Biochemist: The target is a DUF6879 domain-containing protein from Actinomycetes.

Target sequence: MRSAQRSAHHLEMRDAYDLDADYREWSEGNLFDPSERWPWWIELVSSTVARGVAVQRARIVSEPLSSYTRYEYELTGGHNVKAGEDVRWLPRRQSSDLALPGNDFWLFDGVTVLFNHFAGDGTMTGEELVTDQSVVGLCSSAFSAVWERAIPHQEYRPA

Starting minibinder: GASASLSSALNNYINLFFFIALAQKYREIQDKEDEDSGDGDGKAKAKKSAKEESLLAPYMALNRQMREELKENSNPADAEAIFKKYQKKFEALQ

This is the structural model for those sequences.
């Protein structure tokens, strides 16, 4: 009898996403505390983790970090990590030999993949749910390979 | 403007909330189908996968409707009300 671990694995591979009002505020020097800005969202994520869902986030980034990725890096401790996510970073130069899918994705419970689609300017344009076992296997293998190499947030020191 | 886009935090919430629950539903469907059938060939697996996706379609429609509504109503109070409305709709499908 095997126990089934609930899990949500997210692979992010872009150096910029939607440059929204929160990013623009930060980029103009108007810093904010994510726990005050998004408390309801943080509480919802933390309740999910408290129910036993292992949430792991891997961010493949180009170095030096883009302004957007720096924004995410500065906020991760007070947002994702505070909510209970396990966050790791992989410099893109260390991923040259990995077989990666073409789009960002979530892998849920090892059985379903949700691809996130973005326009060239980083605006999210859609989601694609996939249950095909060969695609799920590709995403599972890719996430595991990235995760094994990736640097825990608390140890990641980008210039 | 800013009302035309979803924040990273909002996207994280939508993806985690809807799709971790949907993954559980999918596993229940998959487990039942595995119990009812032996190992099939590739044609049987393709037909089974298409049927599974059809059973999940109402959940995907709710997700699309919620995202569209959130794009149009991005302030925090509207977003919270929209989330609560769709949480109830999602629960009603189960």
């Amino acid at each position: 009898m095997r126990s089934a671990q609930r899990s949500a694995h997210h692979l992010e591979m872009r150096d910029a996403y939607d440059l929204d009002a929160d990013y623009r505020e930060w980029s103009e020097g108007n810093l904010f505390d994510p726990s005050e800005r998004w408390p309801w969202w943080i509480e919802l994520v933390s309740s999910t983790v408290a129910r036993g869902v292992a949430v792991q986030r891997a961010r493949i980034v180009s170095e030096p970090l883009s302004s957007y990725t720096r924004y995410e890096y500065e906020l991760t401790g007070g947002h994702n990590v505070k909510a209970g996510e396990d966050v790791r970073w992989l410099p893109r130069r260390q991923s040259s030999d990995l077989a990666l899918p073409g789009n960002d994705f979530w892998l849920f419970d090892g059985v379903t993949v949700l691809f996130n689609h973005f326009a060239g300017d980083g605006t999210m344009t859609g989601e694609e749910l996939v249950t095909d076992q060969s695609v799920v296997g590709l995403c599972s293998s890719a996430f595991s390979a990235v995760w094994e190499r990736a640097i825990p947030h608390q140890e990641y020191r980008p210039a | 403007g800013a009302s035309a886009s979803l924040s990273s935090a909002l996207n994280n919430y939508i993806n985690l909330f809807f799709f971790i629950a949907l993954a559980q539903k999918y596993r229940e469907i998959q487990d039942k189908e595995d119990e009812d059938s032996g190992d099939g060939d590739g044609k049987a697996k393709a037909k089974k996968s298409a049927k599974e996706e059809s059973l999940l379609a109402p959940y995907m429609a709710l997700n699309r409707q919620m995202r569209e509504e959130l794009k149009e109503n991005s302030n925090p109070a509207d977003a919270e009300a929209i989330f609560k409305k769709y949480q109830k709709k999602f629960e009603a499908l189960q």

Structural biologist: Every structure and binding outcome here is a computer prediction, not a measurement.

Biochemist: Do Ile20Asp and Glu80Ile in the binder strengthen or weaken the complex?

Structural biologist: They are predicted to weaken it greatly, so the starting design remains the incumbent. In its first helix, Ile20 packs against target Val53 and Phe108, while Glu80 in the third rests on target Trp40. The variant has no reliable pose. Putting a charge against hydrophobic residues is a plausible cost, but either replacement could be responsible.

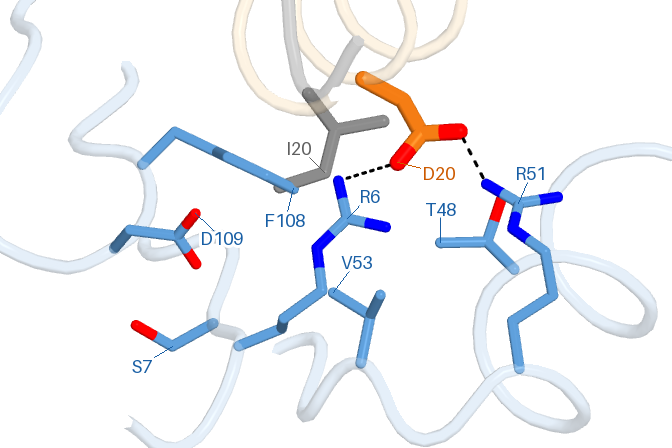
Ile20Asp beside target Arg6, Val53 and Phe108, with the old side chain gray, the new one orange and target residues blue. Here and below, any dashes link polar atoms that lie close in one sampled model; only those that persist from model to model count as bonds in the text.

Biochemist: With Ala23Val and Glu80Gln, would binding suffer?

Structural biologist: Yes, predicted binding suffers badly. Ala23 sits against target Phe108 and Asp109, whereas valine touches target Arg6 instead. Gln80 keeps the contact with target Trp40. The branched valine may fit poorly, since packing changes along the first helix.

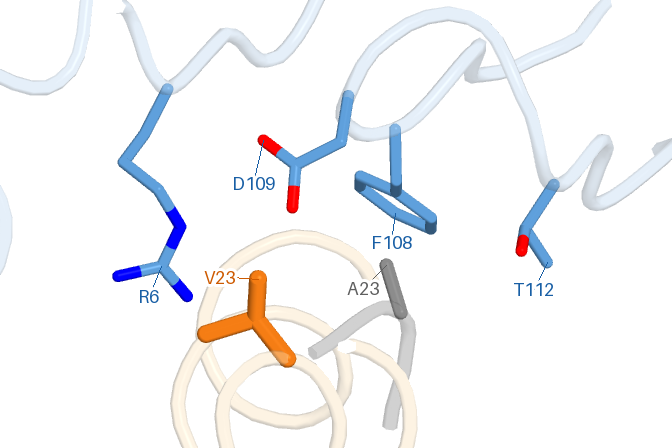
Ala23Val near target Arg6, Phe108 and Asp109.

Biochemist: Is the Tyr13Ala, Glu80Val variant a stronger binder than the incumbent?

Structural biologist: No, it is predicted to be weaker. Ala13 still touches target Trp41 and adds Trp40, which Val80 also contacts, but binder Phe83 loses both tryptophans. A methyl group probably covers these broad rings less well than tyrosine does.

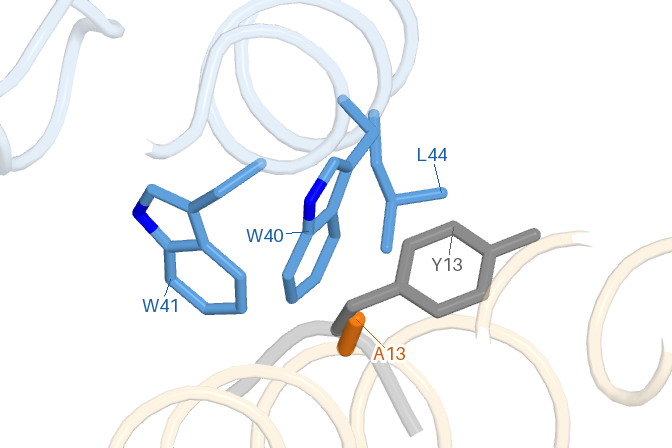
Tyr13Ala with target Trp40, Trp41 and Leu44.

Biochemist: Would a variant with Asn11Arg, Phe19Leu and Asp78Ala lose its grip?

Structural biologist: Yes, its modelled grip loosens drastically, leaving no dependable pose. In the incumbent, Asn11 touches target Met124, Phe19 packs against target Phe108 and Leu114, and Asp78 has no consistent contact. That doesn't reveal which replacement does the damage.

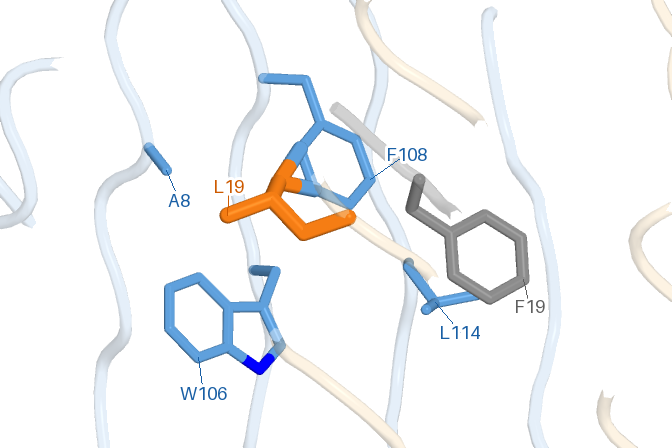
Phe19Leu among target Trp106, Phe108 and Leu114.

Biochemist: How do Asn15Tyr, Phe19Asn and Ala23Val change affinity?

Structural biologist: They probably lower it sharply, and the model cannot place the binder with confidence. The original residues line one helical face, covering target Trp106, Leu114 and Phe108. Enlarging two while making the central one polar plausibly spoils that fit.

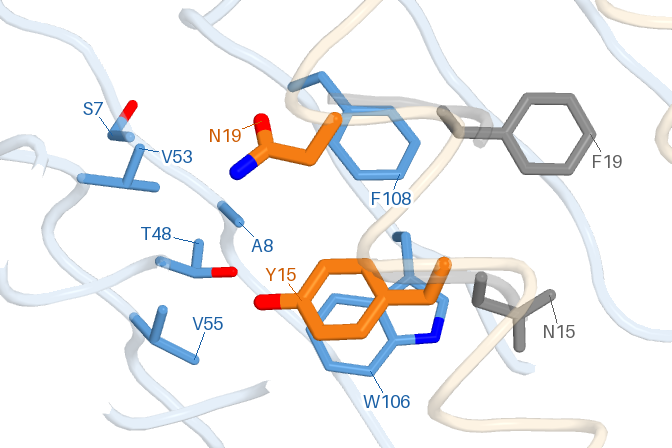
Asn15Tyr and Phe19Asn near target Val53, Trp106 and Phe108.

Biochemist: Can I order Asn15Gln with Tyr26Arg without worrying about losing binding?

Structural biologist: Yes, binding is predicted to improve, and this becomes the incumbent. Gln15 keeps asparagine's packing on target Trp106 and Leu114 and adds hydrogen bonds to target Trp106, Asn116 and Glu127. Tyr26 lies against target Val111, Thr112 and Thr131; arginine retains Val111 and hydrogen-bonds to Thr112. The pose also shifts, bringing binder Ser8 into a hydrogen bond with target Tyr68. Better polar pairing may explain the gain, though neither replacement can claim it alone.

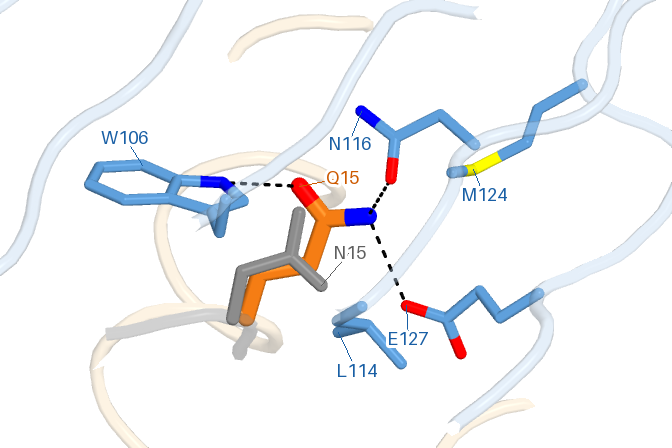
Asn15Gln with target Trp106, Leu114, Asn116 and Glu127.

Biochemist: Do Asn11Phe and Gln15Ile strengthen or weaken the complex?

Structural biologist: They weaken it severely in the prediction, and no convincing pose emerges. Isoleucine's side chain cannot make the hydrogen bonds of Gln15, and phenylalanine adds bulk where Asn11 meets target Met124. Either could matter.

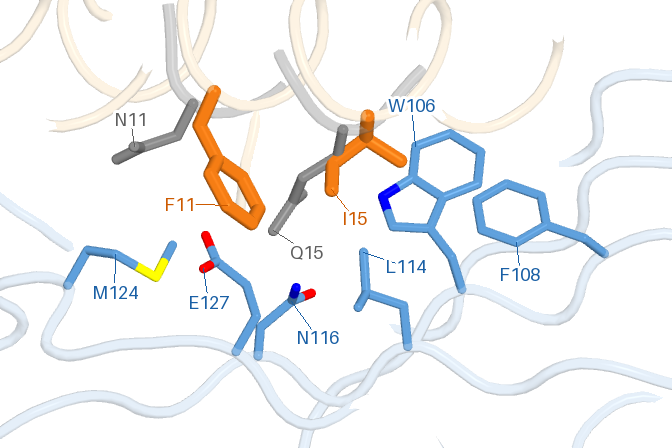
Gln15Ile and Asn11Phe near target Trp106, Asn116, Met124 and Glu127.

Biochemist: If Gln15Tyr and Ser49Asn were made, would binding suffer?

Structural biologist: Yes, a large loss is expected. Tyr15 packs against target Trp106, Leu114, Asn116 and Met124 but forms none of glutamine's hydrogen bonds. In the second helix, Ser49 hydrogen-bonds to target Thr131 and the backbone of Asp132, while asparagine only grazes Thr131. Extra packing apparently cannot make up for the missing polar contacts.

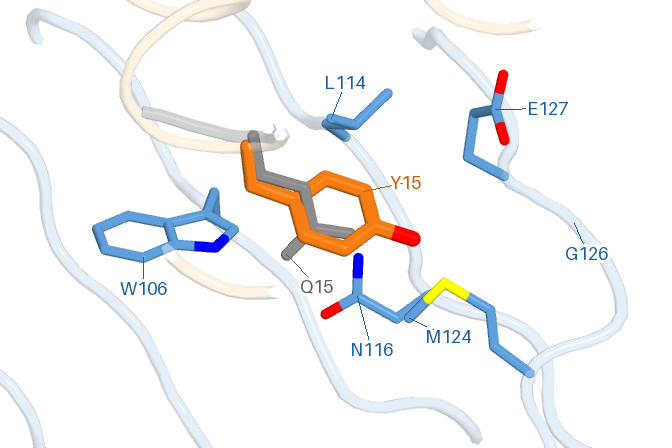
Gln15Tyr with target Trp106, Asn116, Met124 and Glu127.

Biochemist: Is the Ala2Asn, Ala9Pro variant stronger than the incumbent?

Structural biologist: Yes, it is predicted to be stronger, and it takes over. Position 2, in a loop, has no lasting contact either way, and Pro9 packs on target Trp38 just as alanine does. The contacts offer little explanation. Proline might suit the tryptophan ring or stiffen the start of the helix.

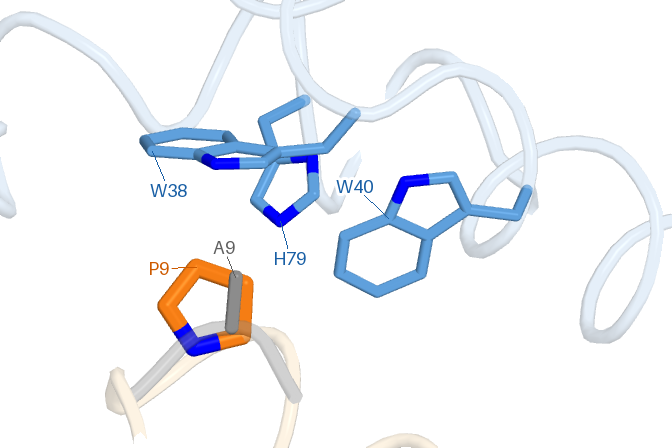
Ala9Pro beside target Trp38, Trp40 and His79.

Biochemist: Would Arg67Lys with Pro76Asn loosen the grip?

Structural biologist: Yes, the computed grip loosens. Lys67, in the second helix, preserves the salt bridge to target Glu127 but loses arginine's packing against it. Asn76 gains a hydrogen bond to the backbone of target Arg37, where proline has no steady contact. Arginine's broad, flat tip may fit better, or the third helix may miss its proline.

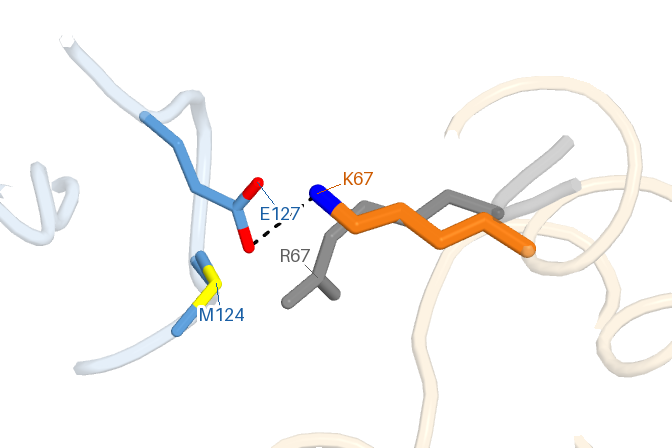
Arg67Lys near target Met124 and Glu127.

Biochemist: How do Glu52Asp and Asn63Asp change affinity?

Structural biologist: They probably lower it a great deal. Position 52 only brushes the target, around Thr131, with either residue. Asn63 hydrogen-bonds to target Glu127, whereas aspartate puts a negative charge beside that carboxylate. Repulsion is the likelier cause.

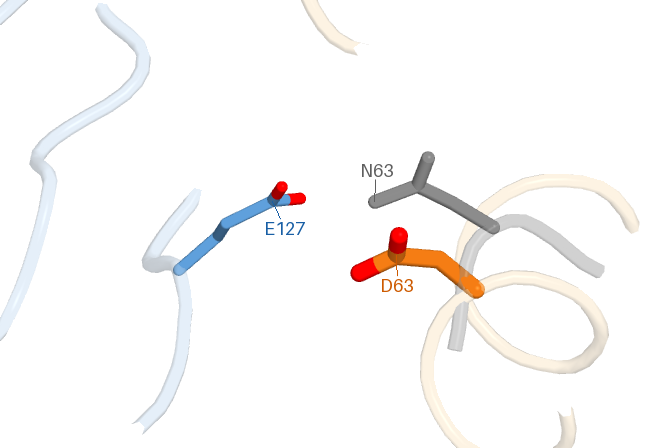
Asn63Asp beside target Glu127.

Biochemist: Can I safely order Ile20Met, Arg26Glu and Arg27Ala together?

Structural biologist: No, predicted binding drops. Met20 trades isoleucine's contact with target Leu44 for Thr48. Glu26 keeps the hydrogen bond to target Thr112 and gains a salt bridge with target Arg6, but sits close to the target's negative Asp109. Position 27 contributes little contact before or after. Repulsion or altered packing could outweigh the new bridge.

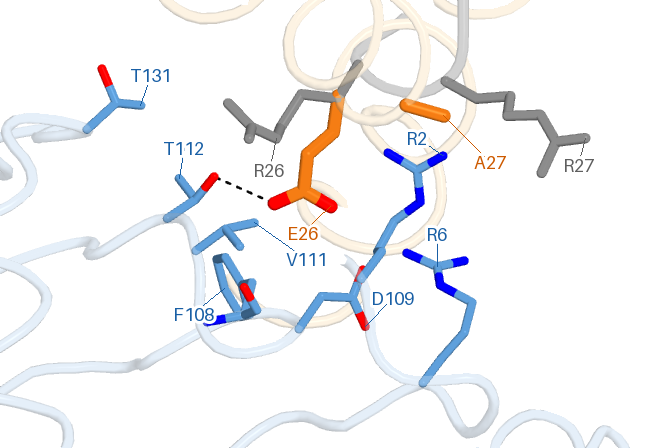
Arg26Glu and Arg27Ala near target Arg6, Asp109 and Thr112.

Biochemist: Do Gln15Asn and Ala23Ser strengthen or weaken the complex?

Structural biologist: Neither, in the prediction, so the incumbent stays. Asn15 now hydrogen-bonds to target Trp106, Asn116 and Glu127 while keeping glutamine's packing. Ser23 exchanges alanine's contact with target Gln5 for a hydrogen bond to target Arg6. Either amide seems to serve at 15, so the earlier gain may not come from glutamine's length.

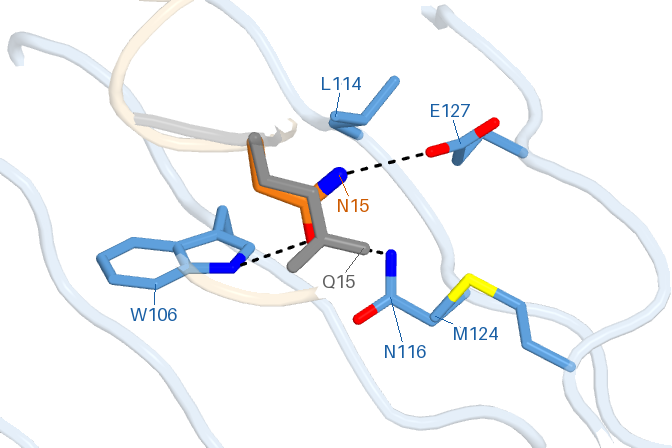
Gln15Asn with target Trp106, Leu114, Asn116 and Glu127.

Biochemist: With Asn12Asp, Phe17Thr and Asn63His, would binding suffer?

Structural biologist: No, it is expected to improve, making this the new incumbent. Asp12 still packs on target Trp41 and turns a hydrogen bond with target Arg57 into a salt bridge. His63 retains the hydrogen bond to target Glu127 and adds packing there. Position 17 only skims target Leu44 with either residue. The charge pairing and the histidine ring are both plausible contributors.

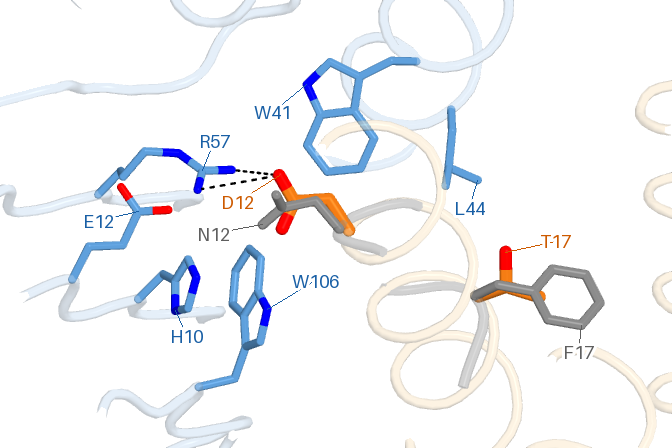
Asn12Asp and Phe17Thr near target Trp41, Leu44 and Arg57.

Biochemist: Is a variant with Ser5Ile, Asn11Arg and Ala79Val stronger than the incumbent?

Structural biologist: No, it is predicted to be about equivalent, and it isn't kept. In the opening loop, Ile5 swaps serine's hydrogen bond to target Asp18 for packing on Asp18 and Asp20. Arg11 extends asparagine's contact with target Met124 to Phe118, and Val79 just reaches target Trp40. The added packing may simply offset the lost bond.

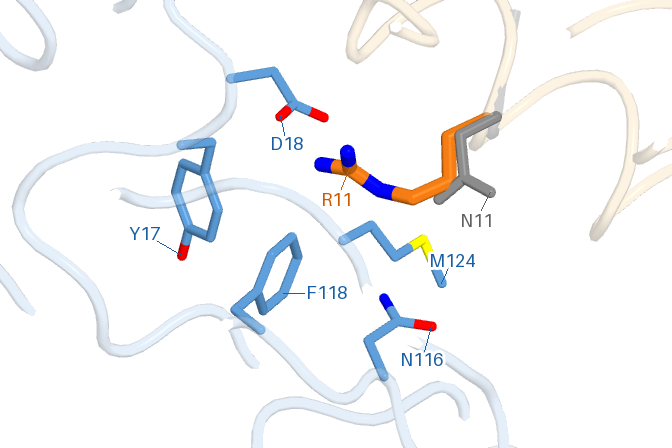
Asn11Arg beside target Phe118 and Met124.

Biochemist: Would Asn11Arg, Tyr13Phe and Phe19Leu cost the binder its grip?

Structural biologist: No, the modelled grip stays about the same, and the incumbent stands. Arg11 again reaches target Phe118. Phe13 matches tyrosine's contacts with target Trp40, Trp41 and Leu44, suggesting the hydroxyl is dispensable. Leu19 keeps target Phe108 but exchanges Ser7, Ala8, Val53 and Asp109 for Trp106 and Leu114. Asn11Arg and Phe19Leu are therefore tolerated here, so their earlier collapse may reflect Asp78Ala or the different surrounding sequence.

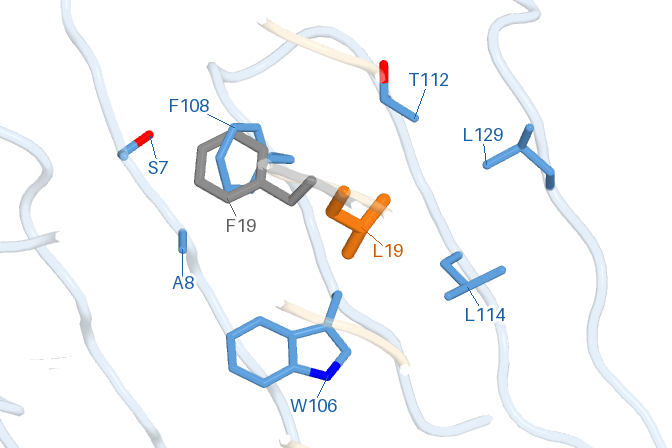
Phe19Leu among target Trp106, Phe108 and Leu114.

Biochemist: Which design comes out best overall?

Structural biologist: The one carrying Ala2Asn, Ala9Pro, Asn12Asp, Asn15Gln, Phe17Thr, Tyr26Arg and Asn63His. It has a confidently modelled interface and is predicted to bind far better than the start.

Its sequence: GNSASLSSPLNDYIQLTFFIALAQKRREIQDKEDEDSGDGDGKAKAKKSAKEESLLAPYMALHRQMREELKENSNPADAEAIFKKYQKKFEALQ

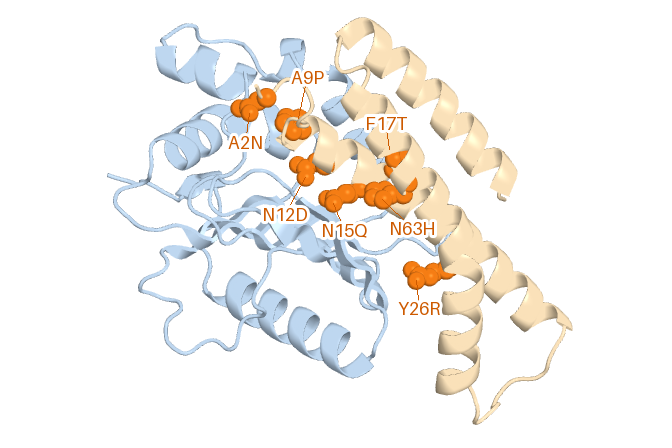
The whole final complex, with the target pale blue, the binder pale orange and side chains that differ from the start as orange spheres.

Biochemist: What does this target want from a binder?

Structural biologist: The predictions favor a first helix combining hydrophobic packing with well-placed polar groups, although replacements always come in groups, so individual preferences are inferred. Binder Pro9, Leu10, an aromatic ring at 13, Leu16 and Ile20 cover the target's Trp38, Trp40, Trp41 and Leu44, helped by binder Phe83. Binder Phe18 and a phenylalanine or leucine at 19 meet target Phe108, while binder Leu56 and Met60 pack on target Leu129.

For polar contacts, they favor an amide at binder position 15, aspartate at 12 opposite target Arg57, arginine at 26 by target Thr112, and His63 and Arg67 around target Glu127.

They disfavor designs with aspartate at binder positions 20 or 63, glutamate at 26, tyrosine or isoleucine at 15, alanine at 13, asparagine at 19 or 49, or valine at 23, where the smaller alanine or serine appears to fit.